User: The target is the DUF4806 domain-containing protein from Ignelater luminosus, possibly just one domain of it.

Target sequence: MKTKRLSTIGGSSVRNTTMNMLKYLLTNQVAMKFNWSGKDKKPFKKTKMCCAIIDAVKLPYGTSGPHTSYLSDKVIKESIQDWLKLAKSRYTYNLKKDT

Starting nanobody, numbered sequentially along the chain: QVQLQESGGGLVQAGGSLRLSCAASGSFLEFFSSGWYRQAPGKEREFVAGISPSGRTNYADSVKGRFTISRDNAKNTVYLQMNSLKPEDTAVYYCAVGLGGDPDEGLVREDDADYWGQGTQVTVSS

Co-folded model of the target and the binder:
């Protein structure tokens, strides 16, 4: 299982940590093919990568704290949604920067 | 970011064997369907073999019984063992991985490939 290795990526917040993991694991080109639910795109929520990210973000906090169960889940989901939503914009920006 | 490095290609006589390797970095292969494609000169790139995240394998009819795909999650590497090679197997072989798609198919559809290796030449002489 790679969850422990992912959890070493870290970040300043649950949101930032989630986005750092996504940046590590996915290019913007691939990320543009997905959204959370899979409406008109591929569903990221169904991937094994999604499950591993959620587990890895939670690992430093343990699985048993009361405030870690639903607030963290919501923040993680929203962070993934936001990051995927902006993938095309990031890809377009990086093309201009690299050319 | 996933990066794929193929190795193991070369020149071999018909009836011989080669083992191709595709080492991944920047992600973990167990998240992906992995596959091998090949492209001979003047032909379209075609599916050879695939392995799903759960380990289910698929093969093109032309290679069934001769080629075996496998994955070593500890080494983050997918392999293609090629036995009983024929001159018609001569091609550039590409490693590919895909995050989504049908978990039963092991990257049979080229559209589902998200990352590609650089390719390695396999030449089978008669």
């Amino acid at each position: 299982m790679k969850t422990k290795r992912l959890s070493t990526i870290g970040g300043s917040s649950v949101r930032n940590t989630t986005m750092n993991m996504l940046k590590y694991l996915l290019t913007n080109q691939v990320a543009m093919k997905f959204n959370w639910s899979g409406k008109d795109k591929k569903p990221f929520k169904k991937t094994k990568m999604c499950c591993a990210i959620i587990d890895a973000v939670k690992l430093p906090y343990g699985t048993s704290g009361p405030h870690t169960s639903y607030l963290s889940d919501k923040v993680i989901k929203e962070s993934i949604q936001d990051w995927l939503k902006l993938a095309k914009s990031r890809y377009t920006y990086n093309l201009k920067k690299d050319t | 970011q996933v990066q794929l490095q193929e190795s193991g290609g070369g020149l071999v006589q018909a009836g011989g064997s080669l083992r191709l390797s595709c080492a991944a970095s920047g992600s973990f292969l167990e998240f992906f369907s992995s596959g091998w494609y090949r492209q001979a000169p003047g032909k379209e790139r075609e599916f050879v073999a695939g392995i799903s995240p759960s380990g289910r394998t698929n093969y093109a009819d032309s290679v069934k019984g001769r080629f075996t795909i496998s994955r070593d999650n500890a080494k983050n590497t997918v392999y293609l063992q090629m036995n009983s090679l024929k001159p018609e197997d001569t091609a550039v072989y590409y490693c590919a991985v895909g995050l989504g798609g049908d978990p039963d198919e092991g990257l049979v559809r080229e559209d589902d490939a998200d990352y590609w290796g650089q390719g390695t030449q396999v030449t089978v002489s008669s």

Reply: All the structures and changes in binding that follow are predicted, not measured.

User: For binding to the target, is the F28I mutant an upgrade or a downgrade?

Reply: A predicted downgrade. In the starting design, our reference, F28 in the binder's CDR1 rests against the target's K2, R5 and L6. With isoleucine, no reliable binding arrangement emerges. A smaller, branched side chain probably cannot replace the broad face of the ring.

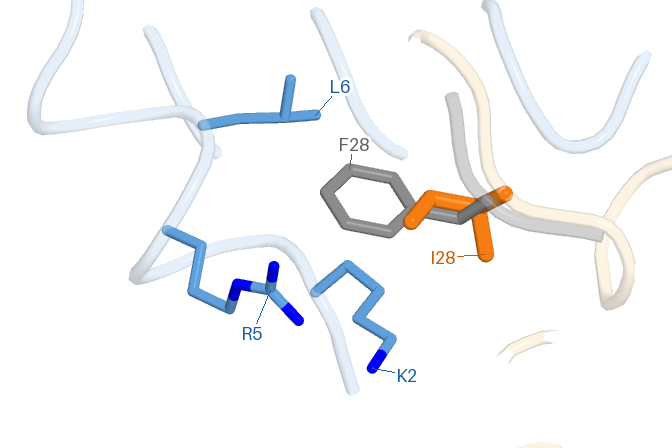
F28I laid onto the earlier design's pose, with the old side chain gray, the new one orange and target residues K2, R5 and L6 blue. Dashes in these pictures mark polar contacts in a single prediction; the text counts only contacts that most of the models share.

User: Good or bad for binding: G106F?

Reply: Good, by a large predicted margin, and this mutant becomes the reference. Neither residue at this CDR3 position keeps up a contact with the target. Elsewhere, the binder's P53 and L99 gain backbone hydrogen bonds with target K48 and K42, and L99 reaches target V30. Binder Q1 loses its hydrogen bond with Y24, and binder D112 its salt bridge with K42. Replacing a flexible glycine may favor a loop shape that seats the neighboring residues better.

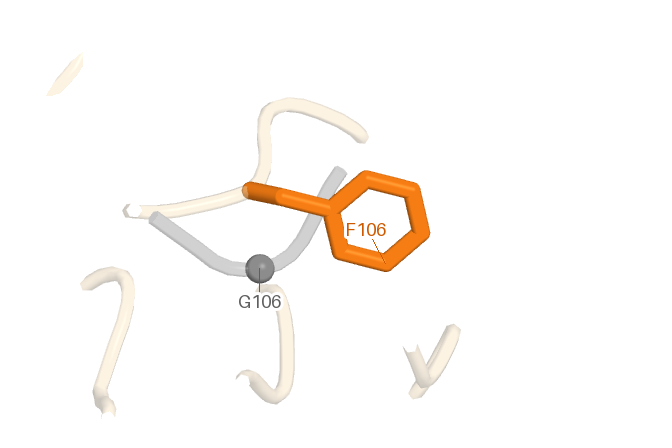
G106F, with no target residue near enough to be drawn.

User: With G106F in place, how does F28I stack up against the reference?

Reply: Behind it in the predictions. Here F28 lies against target K2, R5, L6 and L25, while isoleucine holds none of them steadily. The binder shifts: its L99 gives up target M49 and the hydrogen bond with K42, and its D114 leaves V30. New packing by binder F32 and L99 evidently does not compensate. The ring seems to matter in both backgrounds.

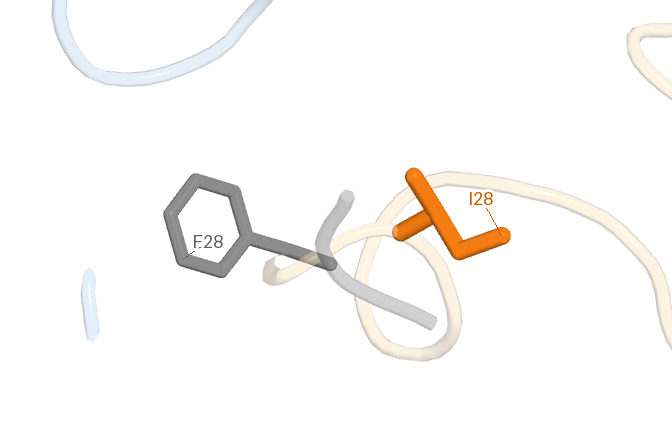
F28I, with the old binder laid onto the new pose and no target residue near enough to be drawn.

User: Any binding benefit from F28L+S54R+L99P?

Reply: None. It is a large predicted liability, and the complex can no longer be modelled with confidence. S54 in CDR2 has no lasting target contact to lose. But the binder gives up both the F28 ring and L99, the CDR3 leucine that nestles against target V30, F34 and M49. Proline could also distort the backbone that bonds with K42. With the substitutions made together, the blame cannot be assigned.

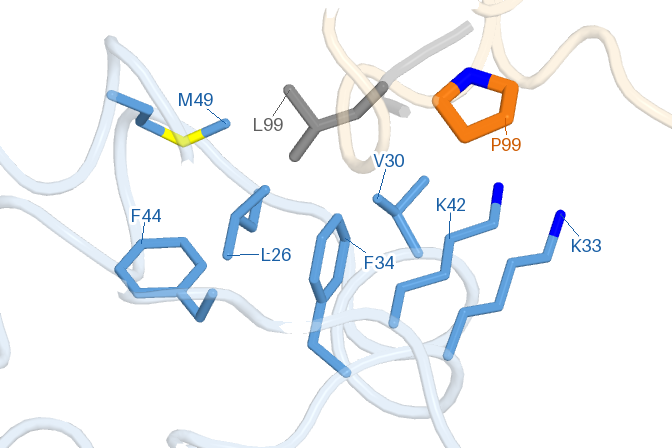
L99P, shown with target residues including V30, F34, K42 and M49.

User: Is F28E an upgrade or a downgrade?

Reply: A large predicted downgrade, with no dependable placement on the target. Glutamate might look like a partner for the target's K2 and R5, but F28 packs against them and against the hydrophobic L6 and L25. Lysine and arginine have long nonpolar stems, and this patch apparently prefers a ring to an opposite charge.

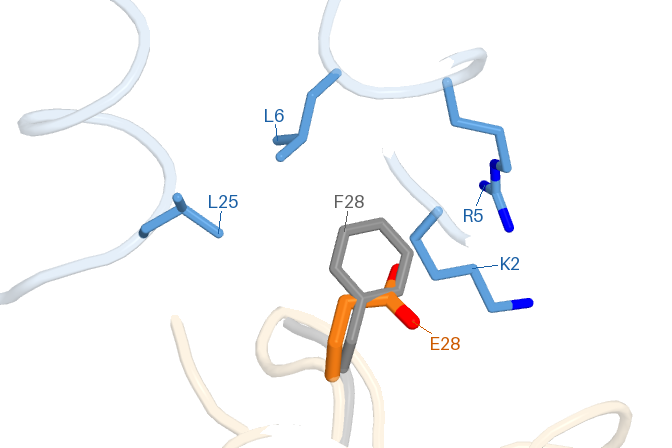
F28E laid onto the earlier design's pose, beside target K2, R5, L6 and L25.

User: Good or bad for binding: R109T?

Reply: Neither good nor bad, as predicted, so the reference keeps R109. Neither arginine nor threonine at this CDR3 position engages the target consistently, which probably explains why losing the charge matters so little.

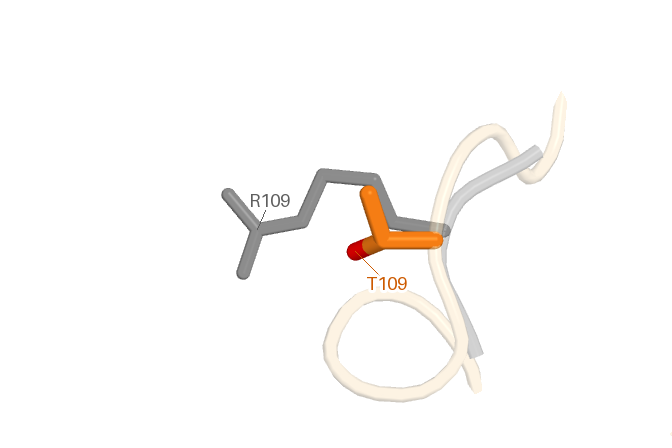
R109T, with no target residue within drawing range.

User: How does F28V+S54D+L99G stack up against the reference?

Reply: Far behind it in predicted binding, with no trustworthy pose. In the binder, valine offers much less surface than F28, and glycine removes the side chain that L99 sets against target V30, F34 and M49. Losing that much nonpolar packing is a plausible cause, though no single substitution, S54D included, is isolated here.

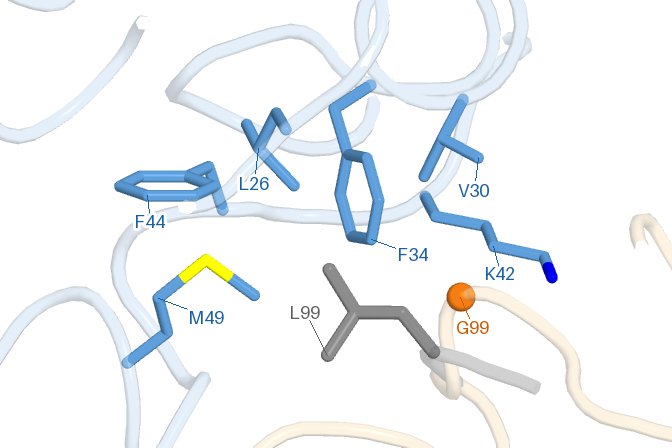
L99G, shown with target residues including V30, F34, K42 and M49.

User: Any binding benefit from F28Y?

Reply: None. It is a predicted liability. Tyrosine keeps target K2 and L25 but loses R5 and L6, and the binder moves. It picks up contacts, including a salt bridge from its E30 to target K48, yet its L99 loses M49 and the hydrogen bond with K42, and its D114 loses V30. Even an added hydroxyl seems to disturb the fit, so being aromatic is not enough.

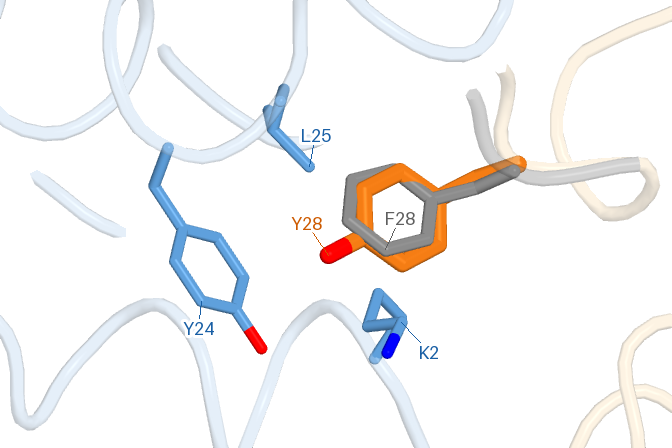
F28Y, with the old binder laid onto the new pose, beside target K2, Y24 and L25.

User: Is L99I an upgrade or a downgrade?

Reply: A large predicted downgrade. Isoleucine still meets target F34 and M49 and keeps the backbone hydrogen bond with K42, but it no longer packs against V30. It branches closer to the backbone than leucine, which may make it a poorer shape for this hydrophobic site. The contacts alone hardly account for so large a drop.

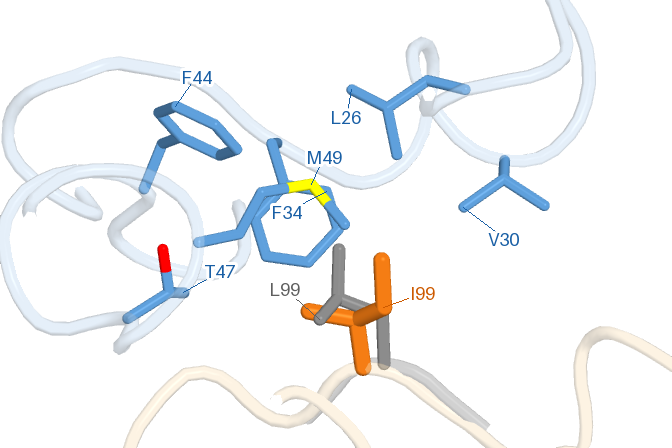
L99I among target L26, V30, F34, F44, T47 and M49.

User: Good or bad for binding: F31I?

Reply: Bad, with a large predicted loss. F31 in the binder's CDR1 lies across K48, M49 and A52 on a target helix, and the mutant finds no convincing position on the target. Isoleucine is hydrophobic too, so the ring's size and flatness are likely what count.

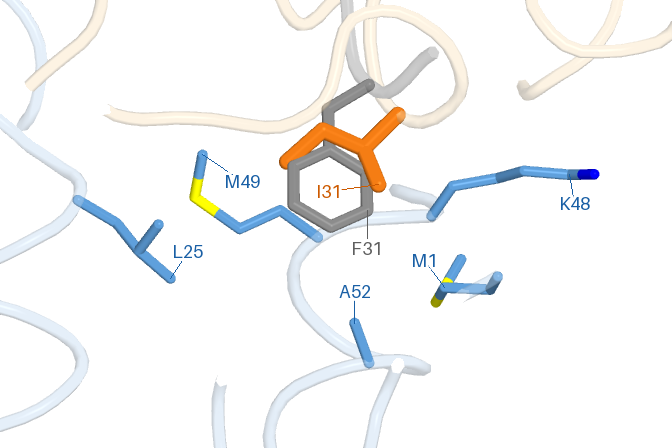
F31I beside target M1, L25, K48, M49 and A52.

User: How does F28H+L99M+Y115H stack up against the reference?

Reply: Far behind it, by prediction, and how it would sit on the target is uncertain. Besides F28 and L99, this changes the binder's Y115, which rests on target T27 and V30 at the end of CDR3. Histidine is smaller and more polar than either ring it replaces, and methionine is more flexible than leucine. Any of these could loosen the packing, but their effects cannot be separated.

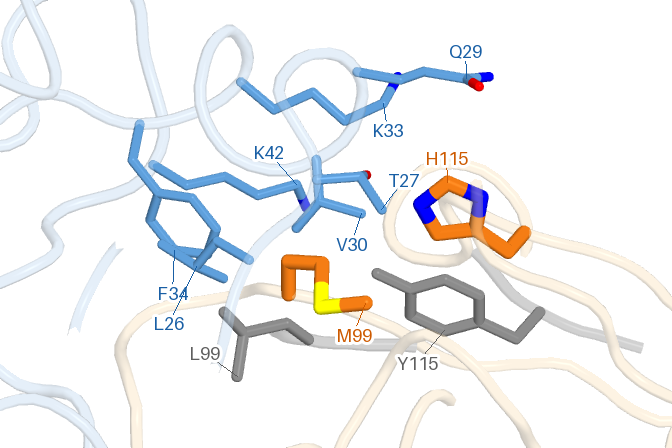
L99M and Y115H, with target residues including T27, V30, K33 and F34.

User: Any binding benefit from G100P?

Reply: Yes, a predicted benefit, and the new reference carries both G100P and G106F. The binder's G100 only grazes target F34, K42 and T47, and proline just brushes F34 and T47, so added contact does not explain the gain. Proline restricts the backbone and may steady CDR3 right beside L99.

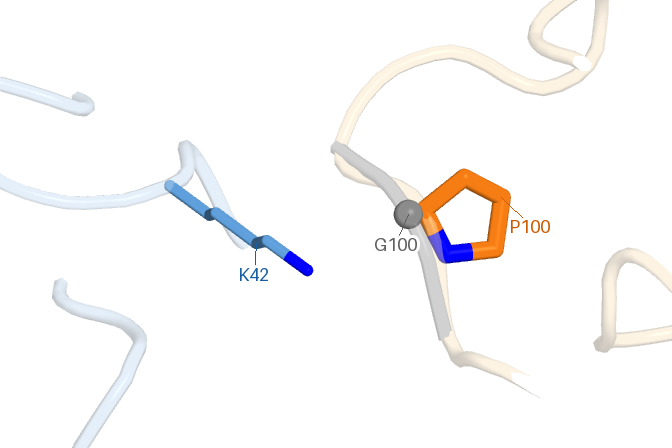
G100P near target K42.

User: Is P103Y an upgrade or a downgrade?

Reply: A large predicted downgrade. In the reference, P103 in CDR3 sits against target K48, whereas tyrosine makes only a glancing contact with K46. The binder's P53 also loses its backbone hydrogen bond with K48. The compact proline may both shape the loop and help hold that lysine in position.

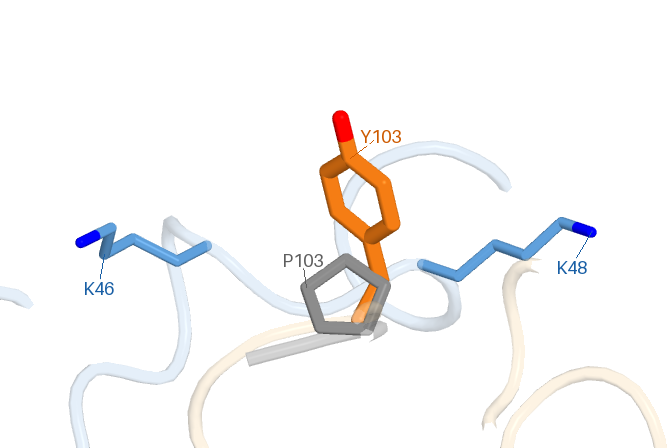
P103Y beside target K46 and K48.

User: Good or bad for binding: F32V?

Reply: Bad, and the predicted loss is large. F32 in CDR1 leans on target M49, and valine makes no lasting contact in its place. The binder shifts, and its F28 comes away from target K2, R5 and L6. This suggests that F32 supports the placement of CDR1 as well as touching the target.

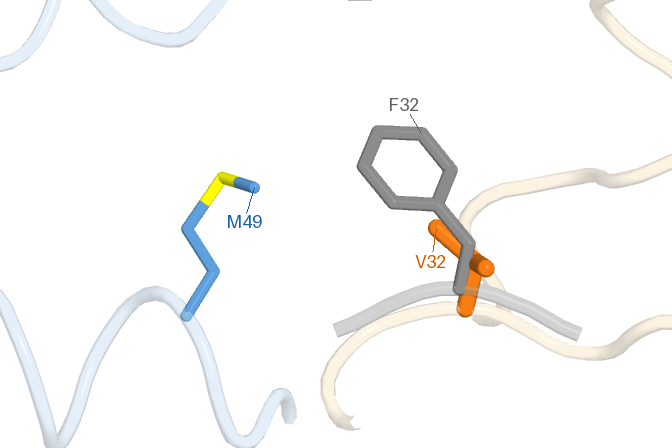
F32V beside target M49.

User: How does D114G stack up against the reference?

Reply: Far behind it in the predictions, with no credible bound arrangement. D114 in CDR3 forms a salt bridge with target K33 and packs against V30 on the same helix. Glycine can do neither, and it may also loosen the backbone next to the binder's Y115.

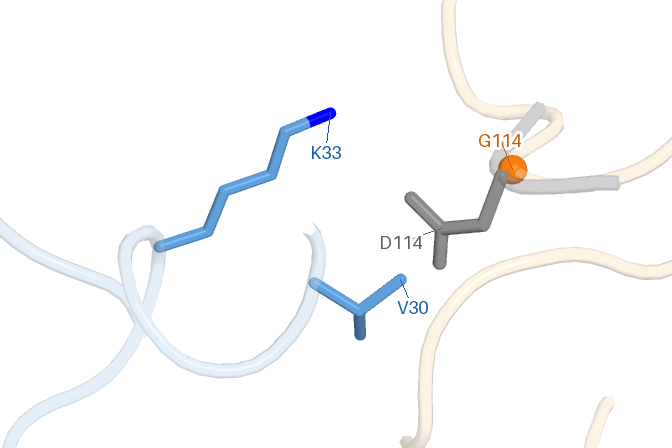
D114G beside target V30 and K33.

User: Any binding benefit from S27L+N58K+E110P?

Reply: Yes, a predicted benefit, and this mutant becomes the reference. The binder's S27 in CDR1 only skims target L25 and M49, and neither N58 in CDR2 nor E110 in CDR3 has a steady contact. Nor do any of their replacements. Instead, binder F28 trades target K2, R5 and L6 for M1 and Y24, and binder E30 gains a backbone hydrogen bond with K48. The effect looks indirect, perhaps through loop shape, and no one substitution can take the credit.

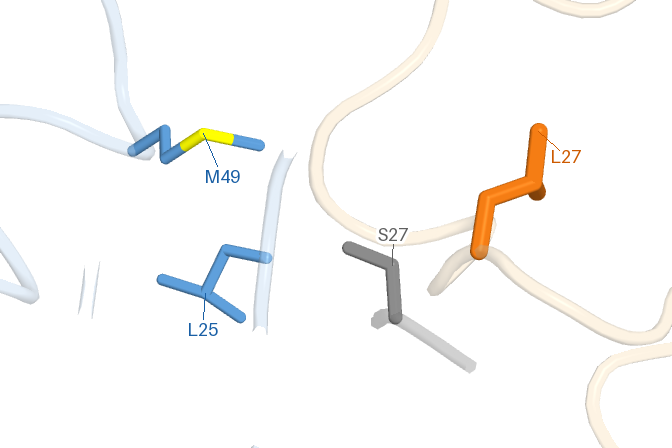
S27L beside target L25 and M49.

User: Which design comes out best overall?

Reply: The one carrying S27L+N58K+G100P+G106F+E110P. It is predicted to bind far better than the start, and its interface is modelled with confidence.

Its sequence: QVQLQESGGGLVQAGGSLRLSCAASGLFLEFFSSGWYRQAPGKEREFVAGISPSGRTKYADSVKGRFTISRDNAKNTVYLQMNSLKPEDTAVYYCAVGLPGDPDEFLVRPDDADYWGQGTQVTVSS

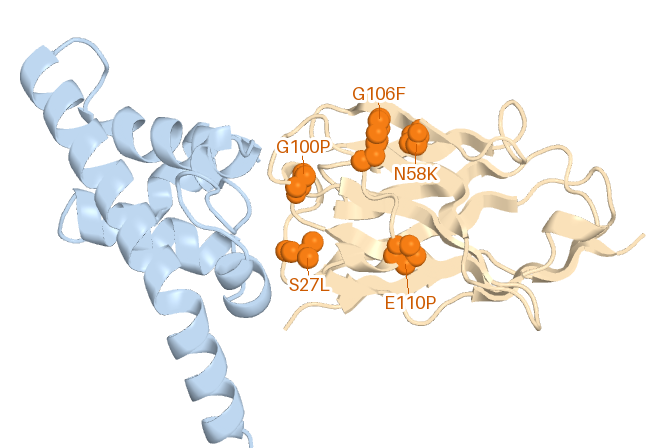
The whole final complex, with the target pale blue, the binder pale orange and the side chains that differ from the start as orange spheres.

User: What does this target want from a binder?

Reply: The predictions favor closely fitted nonpolar side chains, backed by polar contacts to the target's lysines. In CDR1, they favor phenylalanine at 28, against target M1, Y24 and L25, and at 31, against L25, K48, M49 and A52. F32 is worth keeping too, possibly as a support, since it is not among the final design's main contacts.

In CDR3, they favor leucine at 99 for target V30, F34 and M49, proline at 103, and aspartate at 114 for the salt bridge with K33. The binder's Y115 hydrogen-bonds with target T27 and packs against Q29 and V30, though it is never changed alone. Backbone hydrogen bonds link binder E30 and P53 to target K48, and binder L99 to K42.

The predicted gains come from positions with little or no direct contact, notably phenylalanine at 106 and proline at 100, probably by shaping the loop. The predictions argue against shrinking the CDR1 rings, putting a negative charge or a hydroxyl at 28, replacing P103 with a bulky ring or removing the side chain at 114. Even swaps as conservative as F28Y and L99I are expected to weaken binding.